# Shaping a minibinder for a plasmid stabilization protein

The target, a plasmid stabilization protein from Niveispirillum: MASYEFSALAEEDALDIWCHIAADRPLAADRMLSRIHQAATRCAAFPGLGRRRLELSDDARVLPVDSYLLIYHAVPTGIIIDRILHAARDIDTEFSE

The starting design, a 67-residue minibinder: QSLEETLEELSSQLELAAKFFPNMDRETKAKLMRKMAKKYGEAQKNKDPEEYEKLANERIEKILDEQ

Computed backbone of the complex, before any changes:
Amino acid sequence: MASYEFSALAEEDALDIWCHIAADRPLAADRMLSRIHQAATRCAAFPGLGRRRLELSDDARVLPVDSYLLIYHAVPTGIIIDRILHAARDIDTEFSE
Amino acid sequence: QSLEETLEELSSQLELAAKFFPNMDRETKAKLMRKMAKKYGEAQKNKDPEEYEKLANERIEKILDEQ
């Protein structure tokens, strides 16, 4: 069965997202983690689900999850989630170099 | 809401968060969970923040020991 793993940076990204939301809306923060998990599961089952974004890297794909972008790449066993970035705020900064 | 109700909600959220990152080492996971607990407690405007922090940290250690 296909699987997914979070990179160390993606793990920190997900917990930072939770902490940001939970300051005001703790239940919504939990729901966002669940949506990220569900999206990762779908991408592991169908690695081509996200759009190829060659400007990020040779093998990068991106799937929107609410206002965040799940950035991942395929591996033989499934996918590795590389980053989880806010669509309006973070992508230019993280990939401008 | 009461301190106990706040701690029960925190514990449920921390248990969920810990399940998403089974490969994160214990020290890193504990640091992030303390950050989560601090932000959660500030949002709930606790009247006894020192007692909340002590009890929250005890719950974090218990969750991590059970992994």

The site spans the target's strand residues S3, Y4 and F6 and helical stretches from E11 to A23 and from P26 to H37. It mixes greasy side chains, such as L15, W18 and L33, with the acids E11, E12, D16 and D30. The structures and outcomes below all come from a structural model, so they are plausible predictions that no experiment has checked.

Each candidate makes one or more swaps in the baseline, the best design so far. We begin with the starting design, which the model cannot place on the target with confidence.

## The binder's two helices

What does A43W do in the binder's second helix? The candidate ranks worse and is dropped. Neither the alanine nor the much larger tryptophan version docks reliably, so there are no contacts to explain the difference.

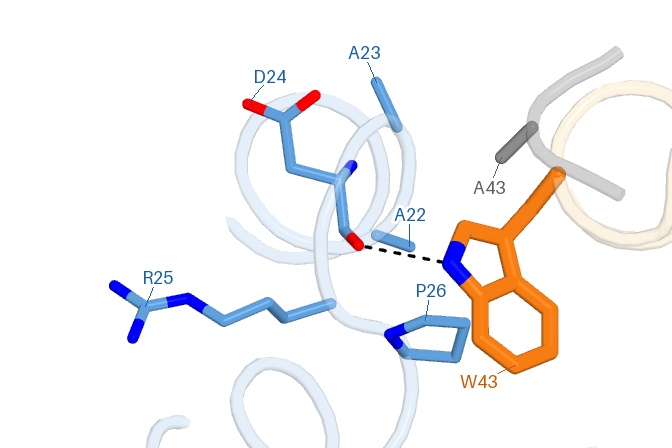
A43W near target A22, A23 and P26, with the old side chain in gray, the new one in orange and target residues in blue. Here and below, any dashes link polar atoms that lie close in one sampled model; the text goes by what most predictions agree on, which may be fewer bonds.

How about E9M+Q13S+L16A in the first helix, plus M24S in the loop? The modelled interface improves, and this becomes the baseline. The binder now has a defined position: its M9 rests on target P26, while its S13 lies against target W18 and hydrogen-bonds to D30. Binder S24 grazes target E11, and binder A16 has no steady partner. Methionine suits a nonpolar proline ring and serine can donate a hydrogen bond to an acid, but no swap can be credited alone.

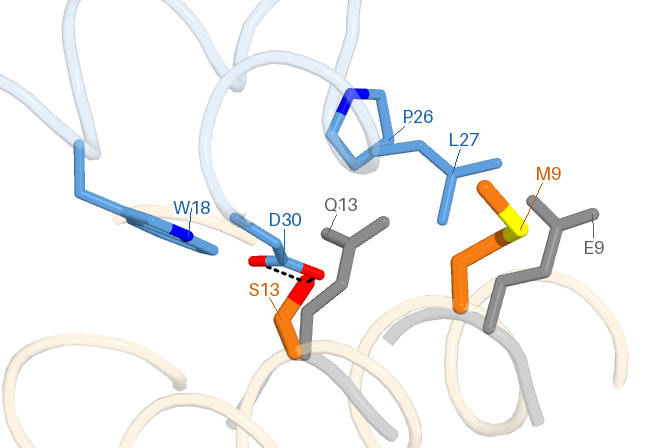
Q13S and E9M with target W18, P26, L27 and D30.

Does L32T+K39V in the second helix change things? The ranking is about level, so the baseline stays. Binder T32 meets target L15 as the leucine did, and the smaller, uncharged V39 trades target C19 for W18 and A22. The binder shifts, and its K35 gains a salt bridge to target D16, but its M9 and S13 come away from target P26 and W18. Gains and losses may simply cancel.

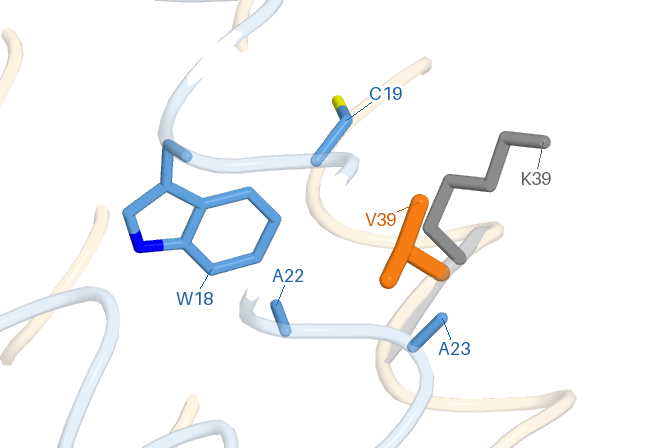
K39V with target W18, C19, A22 and A23, the old binder laid onto the new pose.

## Around the target's F6 and L15

What comes of F20L+D25K+T28A+A43F? Computed binding goes up, and all four swaps carry forward. At the end of the first helix, binder F20 lay against target L33, S34 and H37. The leucine instead nestles among F6, I36 and H37, keeping the backbone hydrogen bond to target Y4. Binder A43 reached only target A23, whereas phenylalanine covers W18, C19, A22 and A23.

Binder position 25 stays clear of the target, and position 28 still just brushes target E11. The hydrophobic contacts at 20 and 43 are therefore the likelier causes, though neither is tested alone.

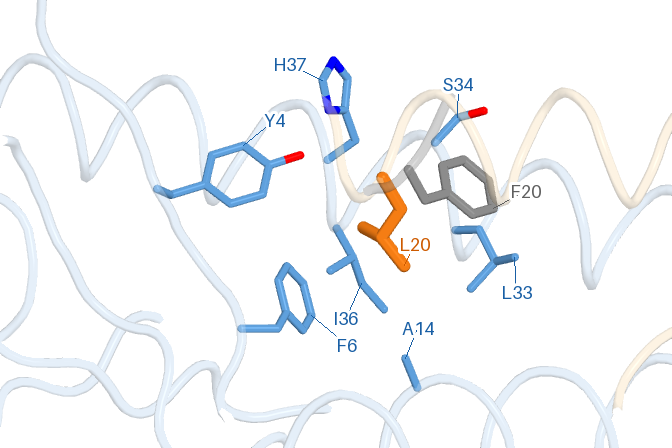
F20L with target Y4, F6, L33, I36 and H37.

And F21L, next door in the loop? It is expected to be a much stronger binder and takes over as the baseline. Phenylalanine touched target F6 and E11; here leucine touches only F6. Elsewhere, binder K19 gains target H37 and binder K39 gains W18, while binder K35 loses a salt bridge to target E12 and binder M36 leaves L15. The smaller side chain may let the loop settle more comfortably, though the contacts hardly explain so large a gain.

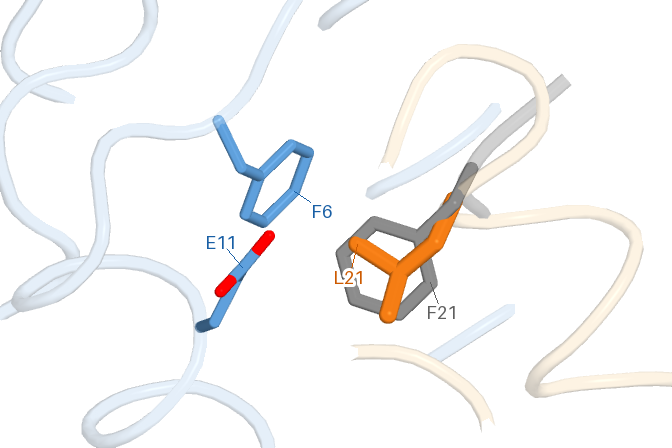
F21L with target F6 and E11.

What happens with K35R in the second helix? The modelled interface deteriorates sharply, and lysine stays. Arginine keeps the contact with target L15 and adds salt bridges to E11 and E12. However, binder A16 lets go of target L33, and binder K19 loses both its backbone hydrogen bond and its packing with target H37. In this setting, gains along the second helix seem to come at the first helix's expense.

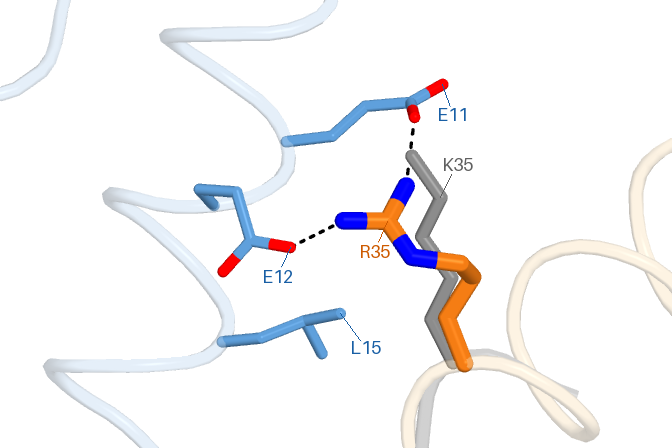
K35R with target E11, E12 and L15, the old binder laid onto the new pose.

## Around the target's W18 and H37

Where does M9I+S13A+L20I+K39E lead? It ranks far worse and is set aside, with no dependable docked position. Alanine lacks the hydroxyl that binder S13 offered target D30, glutamate reverses a charge beside target W18, and the isoleucines change the shapes that met target P26 and F6. Any of these could contribute.

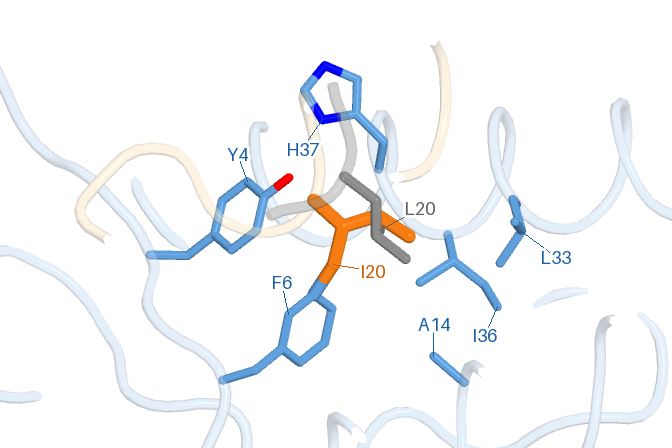
L20I with target Y4, F6, L33, I36 and H37.

What about Y40M in the second helix? This swap is predicted to improve binding and joins the baseline. Tyrosine touched target W18 and P26, while methionine touches just W18. A flexible, nonpolar chain may fit against the tryptophan more easily than a rigid ring does, even with less reach.

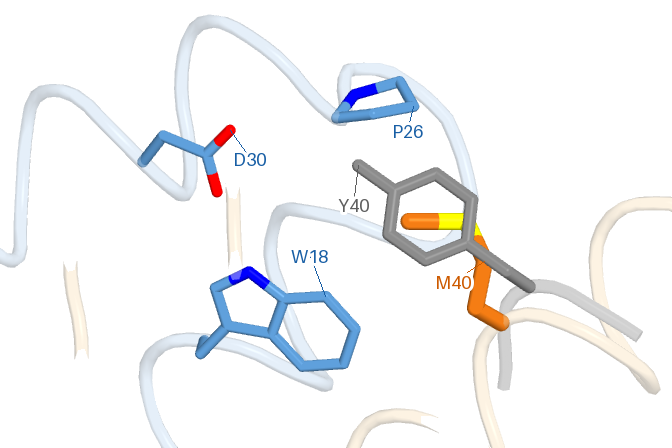
Y40M with target W18, P26 and D30.

How does L20E+M36H fare? Computed binding falls steeply, so neither swap is kept. The model can no longer settle on a placement. Binder L20 sat among target F6, I36 and H37, and binder M36 against target W18. Burying a charge or a polar ring in such places is usually costly, which may be the trouble.

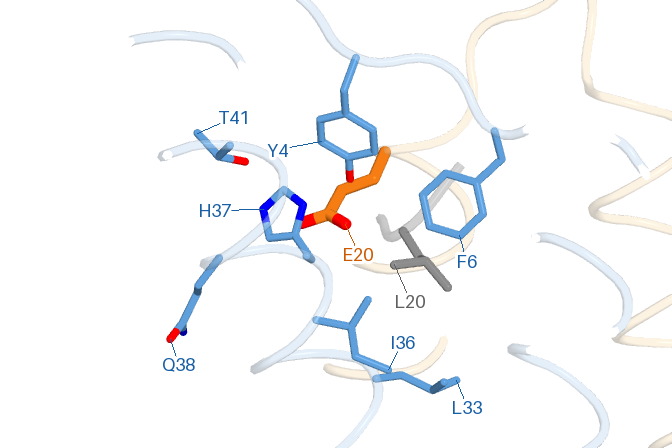
L20E with target Y4, F6, I36 and H37, the variant laid onto the earlier pose.

## The binder's loop and its flanks

What follows from L21F+N23H+L32R+F43L? The candidate is expected to be a much weaker binder and is discarded. In the loop, F21 touches target E11 but misses F6. Binder H23 leans on target E5, giving up the asparagine's hydrogen bond to the backbone of target Y4, and binder L20 loses its own bond to Y4.

In the second helix, L43 keeps target A22 and A23 but falls short of W18. Binder R32 holds on to target L15 and adds salt bridges to E11 and E12, which apparently cannot make up for the losses.

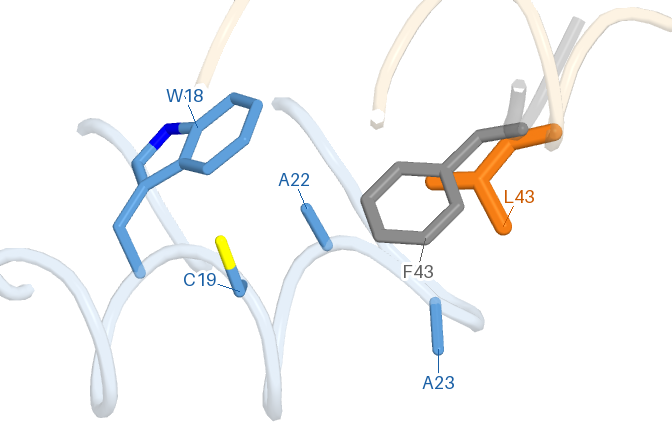
F43L with target W18, C19, A22 and A23.

What does A17L+K35R, one swap in each helix, bring? It ranks better, and both swaps enter the baseline. Binder A17 only skimmed target L33, whereas leucine sits firmly against it. Binder R35 keeps target L15 and now forms salt bridges with E12 and D16. Binder L32 and M36 gain target E11 and L15 respectively, though binder S12 loses a hydrogen bond to target D30.

K35R alone was predicted to be very harmful. Perhaps L17 steadies the first helix enough for arginine to be accommodated, but Y40M has also arrived since, and A17L is not tested by itself.

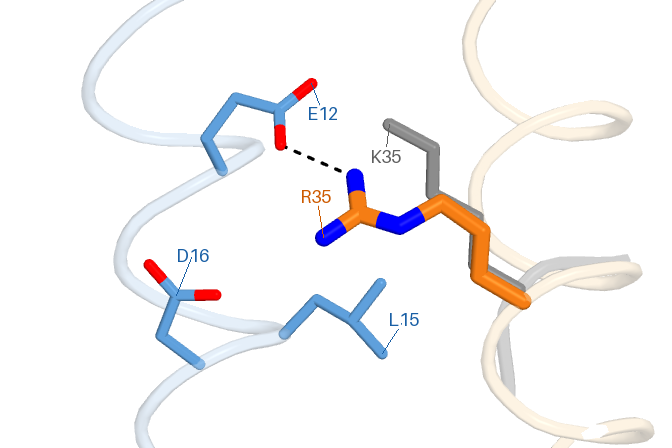
K35R with target E12, L15 and D16.

What is the effect of L20F+N23S+K39P+Q44E? The modelled interface deteriorates badly, and the baseline stands. No reliable placement survives. The swaps alter binder L20 and N23, which both bonded to target Y4, and Q44 at the fringe of target P26. Proline also replaces binder K39, which lay on target C19, and may kink the second helix. Phenylalanine at 20 docked in earlier designs, so it is hard to blame alone.

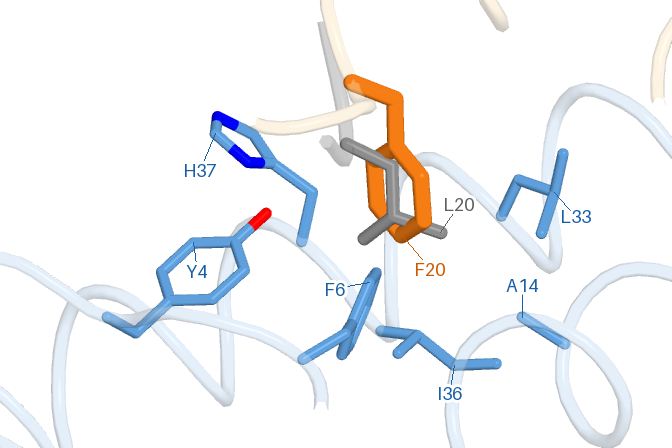
L20F with target Y4, F6, L33, I36 and H37.

## The edges and middle of the interface

Does F43Y make a difference? Computed binding is essentially unchanged, and phenylalanine stays. Tyrosine keeps target C19, A22 and A23 and adds a hydrogen bond to the backbone of C19, but loses W18. It looks like an even trade.

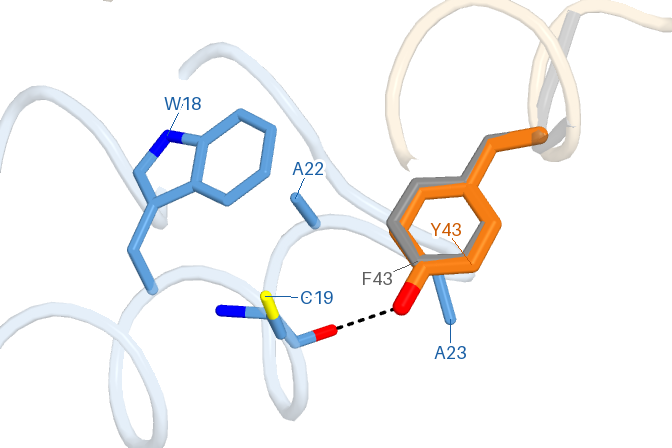
F43Y with target W18, C19, A22 and A23.

What about L20W+L32M+R35K+F43Y? Together they are predicted to impair binding severely and are not adopted. Binder W20 keeps the backbone bond to target Y4 but leaves F6 and I36, lying along D30, L33, S34 and H37 instead. The whole binder moves, pulling its A16 and L17 off target L33, and its Y43 retains only target A23.

Binder M32 keeps the leucine's partners, binder K35 pairs with target E11 and E12, and binder K39 gains salt bridges to E12 and D16. Since F43Y alone was neutral, the bulky tryptophan is a reasonable suspect.

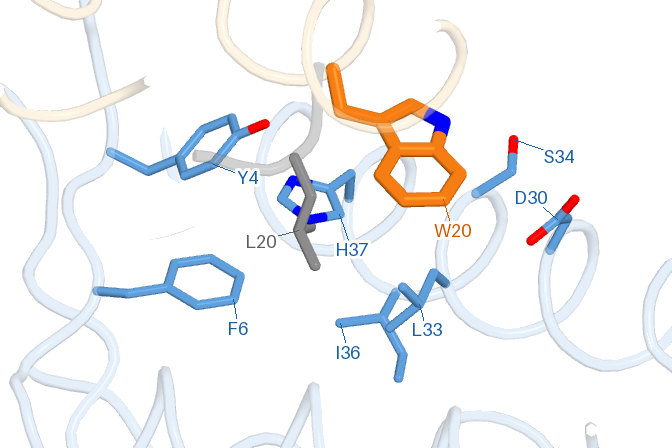
L20W with target Y4, F6, D30, L33, S34 and H37.

How does S12T+L20A+S24D+M36K turn out? It ranks far below the baseline, which stays. The docking becomes uncertain. Binder S12 hardly met target D30, so the other swaps look more relevant. Alanine probably leaves a gap beside target F6 and I36, aspartate puts an acid where binder S24 hydrogen-bonded to target E11, and lysine brings charge to target L15 and W18.

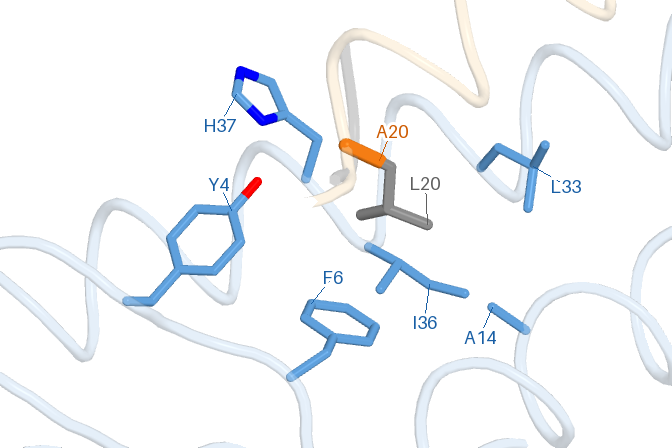
L20A with target Y4, F6, I36 and H37, the variant laid onto the earlier pose.

And A16M+L17S+L20E+A28R? Computed binding drops a long way, and the candidate is left behind. Again the model finds no convincing fit. Both binder residues facing target L33 change, one growing and one turning polar, while arginine arrives near target E11. Glutamate at binder position 20 has now twice accompanied a loss of docking, though always alongside other swaps.

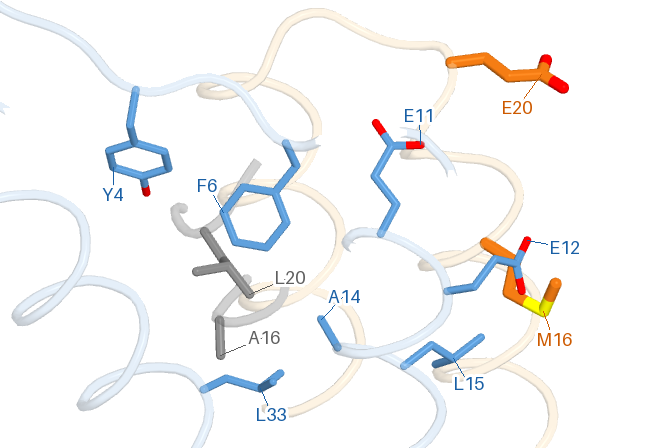
L20E and A16M with target Y4, F6, L15 and L33, the variant laid onto the earlier pose.

What does A28E do early in the second helix? The ranking barely moves, and alanine is retained. Alanine only brushed target E11, and glutamate puts a like charge close to it. Any repulsion seems mild, perhaps because this position lies at the rim.

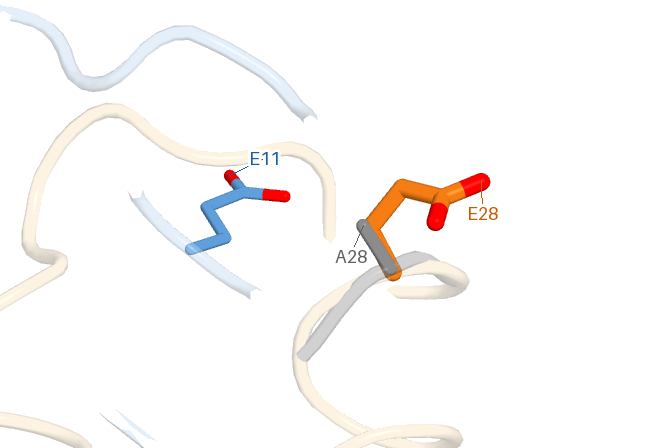
A28E with target E11.

## What this target wants

The best design overall is the baseline reached with A17L+K35R. It ranks far better than the start, and its predicted interface is confident.

Its sequence: QSLEETLEMLSSSLEALAKLLPNSKREAKAKLMRRMAKKMGEFQKNKDPEEYEKLANERIEKILDEQ

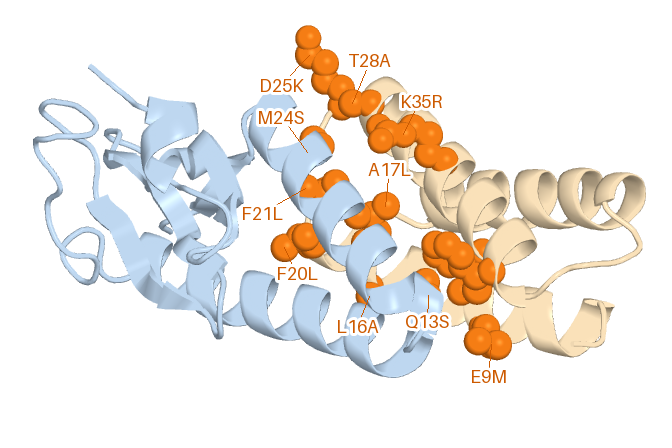
The final complex, with the target in pale blue, the binder in pale orange and side chains that differ from the start as orange spheres.

The predictions favor medium-sized hydrophobic side chains where the binder's first helix meets its loop. Leucine at binder position 20 fits among target F6, I36 and H37, and leucine at 21 is clearly preferred to phenylalanine beside F6. Binder L20 and N23 hydrogen-bond to target Y4, and binder S24 to target E11. Earlier in the helix, binder A16 and L17 cover target L33, M9 meets target P26, and the small, polar S13 bonds to target D30.

On the second helix, the predictions favor nonpolar cover for target L15 and W18, supplied by binder L32, M36 and M40. An aromatic ring at binder position 43, phenylalanine or tyrosine, suits target C19, A22 and A23. Arginine at 35 can pair with target E12 and D16, but it is favored only in the design that also carries L17 and M40.

They argue against replacing binder L20, putting polar or charged residues at 36, or disturbing the bonds to target Y4, although that evidence comes from combined swaps. Above all, avoid trading the hydrophobic fit for salt bridges: several candidates gain them and still rank far worse.